Interviewer: The target is a bacterial SRPBCC family protein: MGNDGVVGDCAQRERPIRVTREISAPAEVVWAVITKPGHLEHVHPFCEHNPVTEWPGAAARDKIHYRSGWVYERTFTHWVDGVGYDLDIGAPGEPTSHVSWRISPRSSGACRLAISVWPRSLTRIRGLQYLLRILVLGPMMRRYLRSVTKGVEWFVTQGEPVSANQFGTHPWFSQR

The starting nanobody, numbered sequentially along its chain, is: EVQLVESGGGLVQAGGSLRLSCVASGITIEDHEMAWYRQPPGNERDWVATIDGDELYYADSVKGRFTVSRDNAKNTLYLQMNSLEPEDTATYYCWDQDNVIWGQGTLVTVSS

The predicted pose of the binder on its target:
């Protein structure tokens, strides 16, 4: 029974930083991977550990231990089976960024994965200052998200966990 | 208030046709990735068709029989269903990927 008329937080937000990737695998296979507890250890090239506190569903919580030493918490806020989920991510006690993961079927053997981030640092900024921030923050975040989406594709199509920094290092998330 | 409202479902004989409508209010669906899903009785929700800009995608089971389209002036998504089969019996749901919202569904029953 669907109680699916609820509007997610994404509908209330400004334009995200978004990366998409076409994956030659069924949407349900990608969904199974990104909903497995601890999945970031297999798909996320900058993740060292992904301990889970609560799983699965709209009340899920986990942590990502980045190879750089940072630890962020993920608090899930919306969860639509087979389609995607929303979460807030940040260091404990700090303001969070909003993230969505979405899977769009393309055929019985193909889908698109989209990861969108609404960084806290972009709220209430207008005009030229907004453009300057997008020009700096955007490329760095897209490079990060591209690596994550490549990791999901790799794991789904090859069956092997990603290696550390498999798709390149990142100044914020790789080991110093 | 933001909602998607499906209509056009009903009882139809095998081989028949129906057109489903999904009217959006409180949001604009122009250029959004929109999709139709269906939930057969006692089963999980299955993807049917997607419209994303000019791109159209269909599940293998409905290719050639179903057509998804959009009328931006009416803020409405359509699903034209032809050559209906009893296996098409389901509640059909409209989905807006960009706004993360489902409609409430419209029941389609195809009799043999």
């Amino acid at each position: 029974m669907g109680n699916d008329g609820v509007v997610g937080d994404c509908a209330q937000r400004e334009r995200p930083i978004r990366v998409t990737r076409e994956i030659s695998a069924p949407a349900e296979v990608v969904w199974a991977v990104i909903t497995k507890p601890g999945h970031l250890e297999h798909v996320h090239p900058f993740c060292e550990h992904n301990p889970v506190t609560e799983w699965p569903g709209a009340a899920a919580r986990d942590k990502i231990h980045y190879r750089s030493g940072w630890v962020y918490e993920r608090t899930f806020t919306h969860w639509v089976d087979g389609v995607g989920y929303d979460l807030d991510i940040g260091a404990p006690g700090e303001p969070t960024s909003h993230v969505s993961w979405r899977i769009s079927p393309r055929s019985s053997g193909a889908c698109r994965l989209a990861i969108s981030v609404w960084p806290r640092s972009l709220t209430r900024i207008r005009g030229l200052q907004y453009l300057l921030r997008i020009l700096v923050l955007g490329p760095m975040m897209r490079r990060y998200l591209r690596s994550v989406t490549k990791g999901v594709e790799w794991f789904v199509t090859q069956g092997e966990p990603v290696s550390a920094n498999q798709f390149g290092t990142h100044p914020w998330f790789s080991q110093r | 208030e933001v909602q998607l409202v499906e209509s056009g479902g009903g009882l139809v004989q095998a081989g028949g046709s129906l057109r489903l409508s999904c009217v959006a209010s409180g949001i604009t669906i122009e250029d959004h990735e929109m999709a139709w899903y269906r939930q057969p009785p006692g089963n999980e929700r299955d993807w049917v068709a997607t419209i994303d800009g000019d791109e159209l995608y269909y599940a293998d089971s409905v290719k050639g029989r179903f057509t998804v389209s959009r009328d931006n002036a009416k803020n409405t998504l359509y699903l034209q269903m032809n050559s209906l089969e009893p296996e098409d019996t389901a509640t059909y749901y409209c989905w807006d990927q960009d706004n993360v919202i489902w409609g409430q569904g419209t029941l389609v029953t195809v009799s043999s």

Designer: All structures and outcomes here are computed predictions, which real binding may not follow.

Interviewer: The first candidate changes the binder by Thr50Leu + Tyr57Asp + Gln97Lys. What happens?

Designer: It is strongly disfavored by the calculation and cannot be placed reliably. Originally, Tyr57 in CDR2 lies against target Arg106, while Gln97 in CDR3 touches target Arg102 and hydrogen-bonds to Ser104. Lysine might be repelled by Arg102, though three simultaneous mutations obscure the cause.

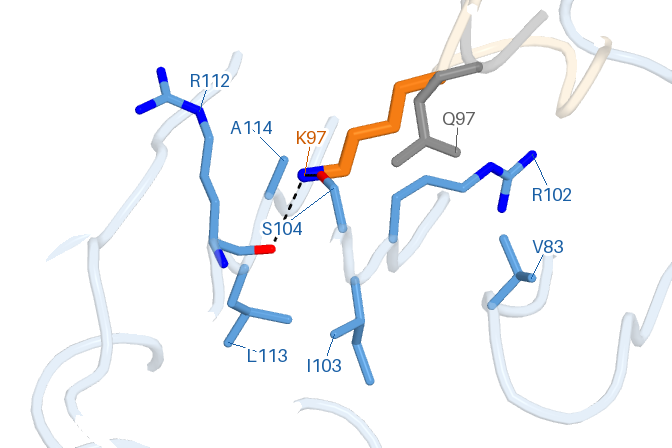
Gln97Lys near target Arg102 and Ser104, with the old side chain gray, the new one orange and target residues blue. In every panel, a dashed line is a polar contact in that particular model; a bond that most other predictions lack is treated as absent in the text.

Interviewer: What about Thr28Asp + Gln97Glu + Asn99Asp?

Designer: A large predicted loss, with no dependable placement. Binder Thr28 has no lasting contact, and Asn99 only grazes target Val7, Gly8 and Ala11. Acids might seem suited to an arginine-rich site, but they are costly to bury without a well-placed partner.

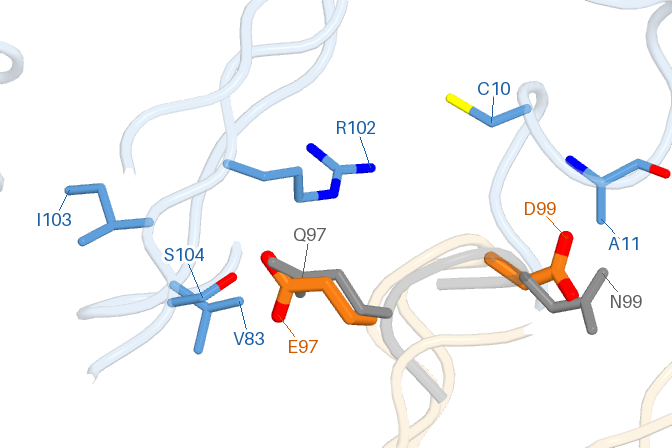
Gln97Glu and Asn99Asp, overlaid on the earlier pose, with target Ala11, Arg102 and Ser104.

Interviewer: And Thr50Trp + Gln97Trp?

Designer: That is expected to be a much weaker binder, and its position is uncertain. Binder Thr50 only brushes target Pro105 and Arg106, but that need not mean there is room for tryptophan. Either ring could crowd the interface.

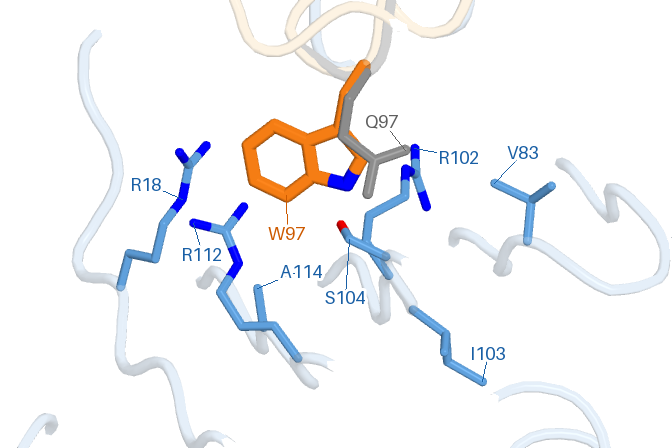
Gln97Trp, overlaid on the earlier pose, near target Arg102 and Ser104.

Interviewer: How does Glu33Thr + Gln97Leu fare?

Designer: Predicted binding is sharply reduced, leaving no trustworthy arrangement. Binder Glu33, in CDR1, forms salt bridges with target Arg106 and Arg112 and hydrogen-bonds to Ser104. Threonine lacks that charge, and leucine's side chain cannot replace the glutamine's hydrogen bond.

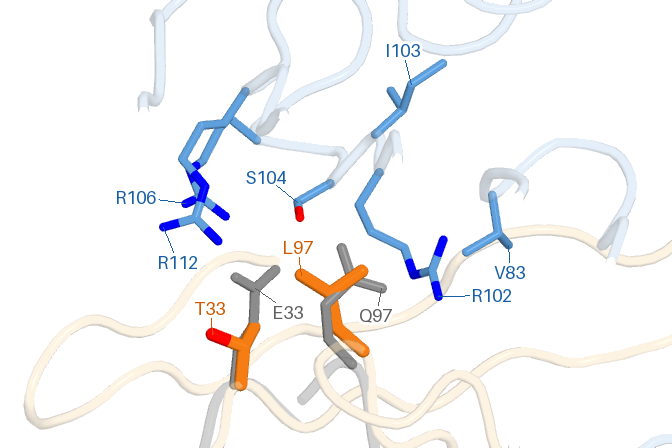
Gln97Leu and Glu33Thr, overlaid on the earlier pose, with target Ser104, Arg106 and Arg112.

Interviewer: What does Glu33Asp + Gln97Asp do?

Designer: It is predicted to destabilize the complex greatly, and the binding geometry is unresolved. Both side chains become one carbon shorter, so they may struggle to reach target Ser104 and the arginines.

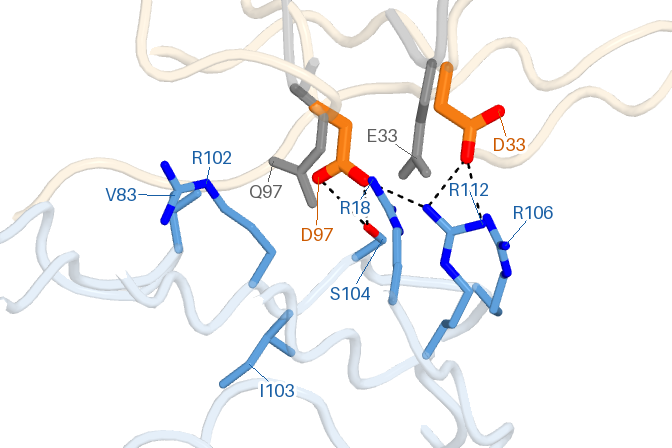
Gln97Asp and Glu33Asp with target Arg102, Ser104, Arg106 and Arg112.

Interviewer: And Glu33Asp + Tyr57Leu + Gln97Asp?

Designer: Another large predicted loss without a reliable placement, so the starting sequence remains the best design so far. Leucine replaces the ring beside target Arg106, but the two aspartates already fare poorly without it, so this says little about leucine.

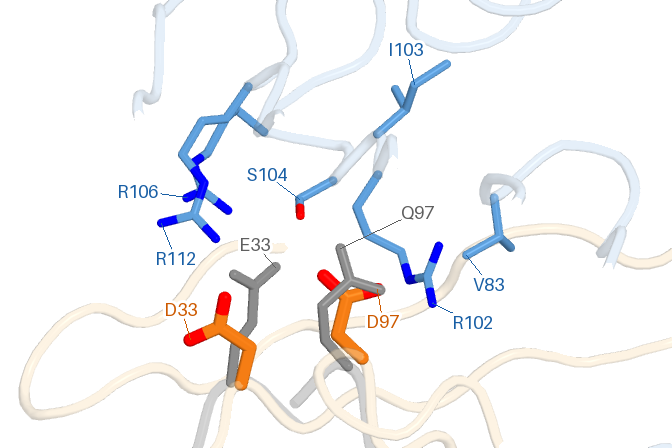
Gln97Asp and Glu33Asp, overlaid on the earlier pose, near target Ser104, Arg106 and Arg112.

Interviewer: What comes of Gln97Val + Val100Ile?

Designer: The calculation favors it, and it becomes the best design so far. Binder Val97 gives up the hydrogen bond to target Ser104, but stays against Arg102 and gains a backbone hydrogen bond to it. Ile100 keeps its predecessor's contact with Arg102 and also reaches target Val80. Valine's preference for an extended backbone may help, although neither mutation is tested alone.

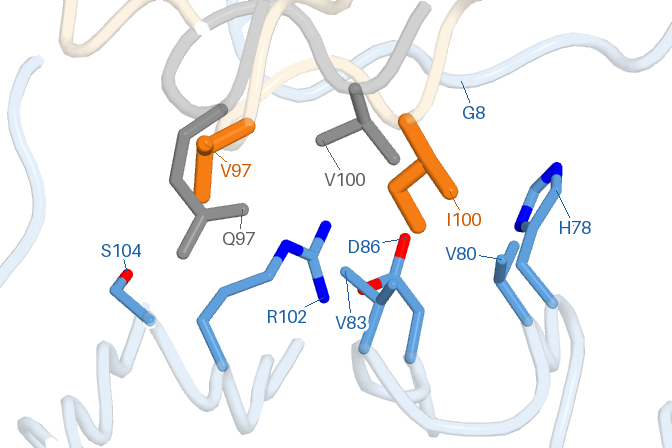
Val100Ile and Gln97Val with target Val80, Arg102 and Ser104.

Interviewer: Building on that, what about Asp52Leu + Trp95Phe?

Designer: Predicted binding is reduced, and the placement becomes doubtful. Leucine cannot make the salt bridge from binder Asp52, in CDR2, to target Arg112. Phenylalanine may also cover target Val80 and Val83 less fully than Trp95 in CDR3 does.

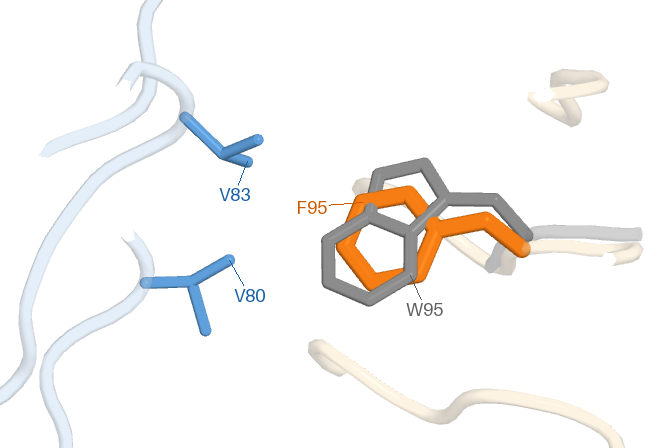
Trp95Phe beside target Val80 and Val83.

Interviewer: How about Tyr57Ser + Ile100Leu?

Designer: The calculation strongly disfavors the pair and finds no convincing arrangement. Serine removes the aromatic face lying against target Arg106. Leucine branches differently from isoleucine, which might alter the fit against target Val80 and Arg102.

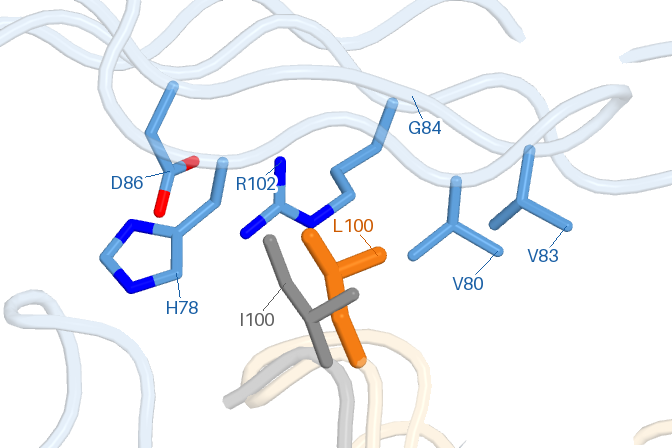
Ile100Leu near target Val80 and Arg102.

Interviewer: And Val97Glu + Asn99Asp + Ile100Val?

Designer: A much weaker binder is expected, with its position unsettled. Glutamate replaces the compact valine against target Arg102, and aspartate replaces an asparagine that now touches target Ala11 and hydrogen-bonds to its backbone. Both acids also appear in an earlier disfavored candidate, making them likelier causes than restoring Val100.

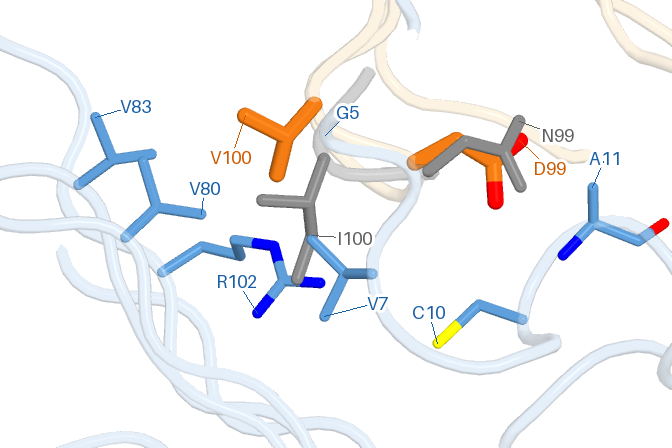
Ile100Val and Asn99Asp with target Ala11, Val80 and Arg102.

Interviewer: What follows from Glu33Gln + Ile100Lys?

Designer: The complex is predicted to be greatly destabilized, with no clear geometry. Glutamine keeps glutamate's length but loses the charge that pairs with target Arg106 and Arg112. Lysine brings positive charge to a position beside target Val80 and Arg102, plausibly a second penalty.

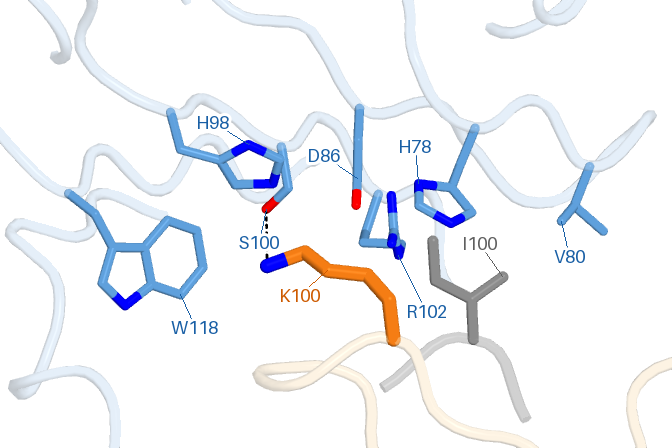
Ile100Lys near target Val80, Asp86 and Arg102.

Interviewer: What about His32Asn + Ile100Val + Ile101Gly?

Designer: A large predicted gain makes this the best design so far. The binder shifts, and Val100 rests against target His78, whereas Ile100 touched Val80 and Arg102. Binder Asn99 trades its packing against target Ala11 for a backbone hydrogen bond to Arg102.

Positions 32 in CDR1 and 101 in CDR3 make no lasting target contact before or after, so contacts do not explain their role. Glycine might let CDR3 settle differently, but the credit belongs to the combination.

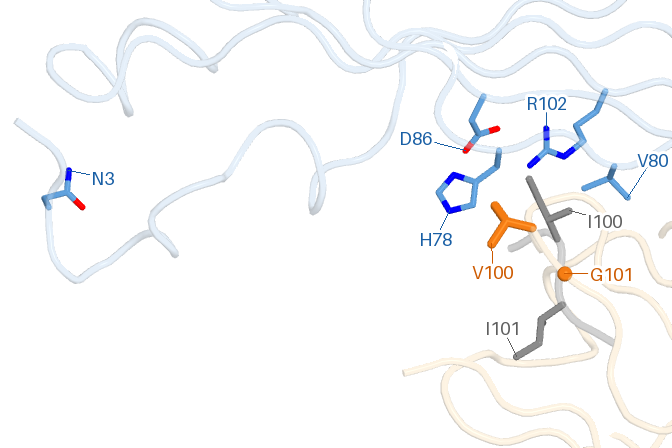
Ile100Val and Ile101Gly with target His78, Val80 and Arg102.

Interviewer: From there, how does Thr50Tyr + Tyr57Glu fare?

Designer: Predicted binding falls steeply, and the binder cannot be positioned with confidence. Tyrosine at 50 may be too bulky beside target Pro105 and Arg106. Glutamate at 57 offers Arg106 an opposite charge but removes the ring it lies against.

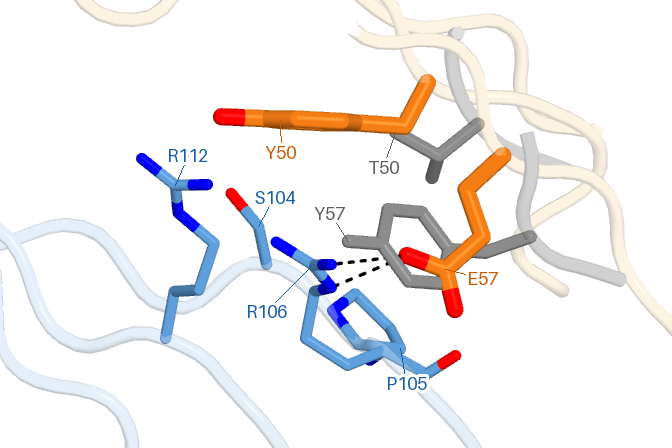
Thr50Tyr and Tyr57Glu with target Pro105 and Arg106.

Interviewer: And Asp52Tyr + Tyr57Pro + Asp98Leu?

Designer: It is heavily disfavored by the calculation, with no credible placement. Two acids disappear: binder Asp52, now paired with target Arg106 and Arg112, and Asp98 in CDR3, paired with target Arg18. Proline also removes the ring at 57 and may distort the backbone.

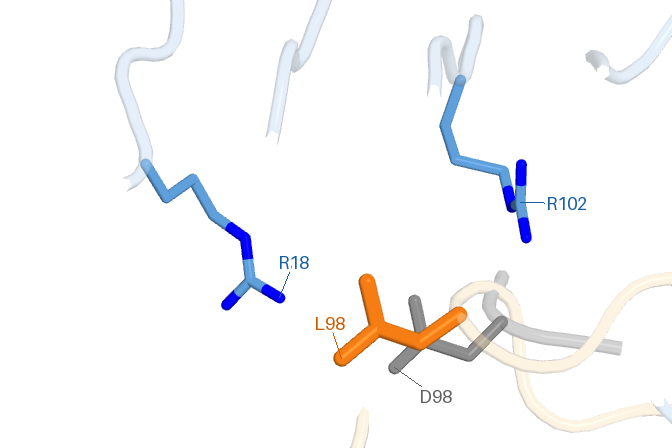
Asp98Leu near target Arg18 and Arg102.

Interviewer: What happens with Glu33Asp + Tyr57Asp?

Designer: It gives a large predicted loss. Binder Asp33 keeps the hydrogen bond to target Ser104 but loses both salt bridges, suggesting that length matters alongside charge. Asp57 touches target Arg106 and Ser107, hydrogen-bonding to the serine's side chain and backbone. However, the binder shifts, separating its Tyr37 from target Val83 and its Trp95 from Val80. The new bonds apparently do not compensate.

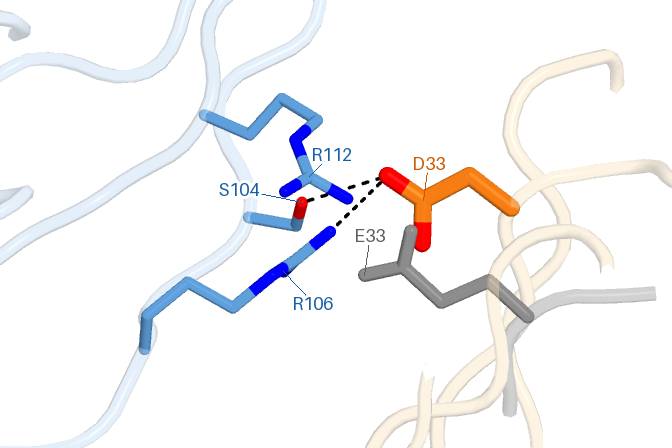
Glu33Asp with target Ser104, Arg106 and Arg112.

Interviewer: Which design is best overall?

Designer: The one carrying His32Asn + Gln97Val + Ile101Gly, with position 100 back at valine. It has a confidently modelled interface and is expected to bind much more strongly than the start: EVQLVESGGGLVQAGGSLRLSCVASGITIEDNEMAWYRQPPGNERDWVATIDGDELYYADSVKGRFTVSRDNAKNTLYLQMNSLEPEDTATYYCWDVDNVGWGQGTLVTVSS

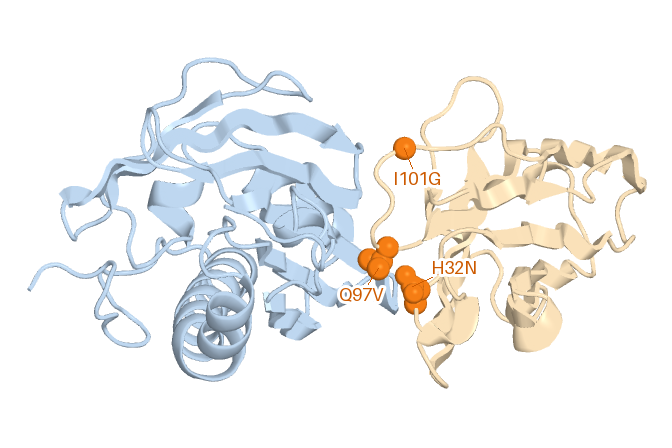
The final complex, with the target pale blue, the binder pale orange and side chains that differ from the start as orange spheres.

Interviewer: What does this target want from a binder?

Designer: The predictions favor acids placed to reach its arginines: binder Glu33 and Asp52 for Arg106 and Arg112, and Asp98 for Arg18. They also favor aromatic contacts, with binder Tyr57 against Arg106, Trp47 against Pro105 and Arg106, and Tyr37, Trp95 and Trp102 over the hydrophobic Val80 and Val83. Binder Glu33 and Asp60 add hydrogen bonds to target Ser104 and Ser108, respectively.

In CDR3, the favored arrangement has backbone hydrogen bonds from positions 97 and 99 to target Arg102, compact valines at 97 and 100, and glycine at 101, accompanied by Asn32 in CDR1.

The predictions argue against shortening or neutralizing binder Glu33, replacing Asp52 or Tyr57, enlarging Thr50, or putting charge or bulk at 97. Since every candidate combines mutations, these preferences for individual positions remain inferences.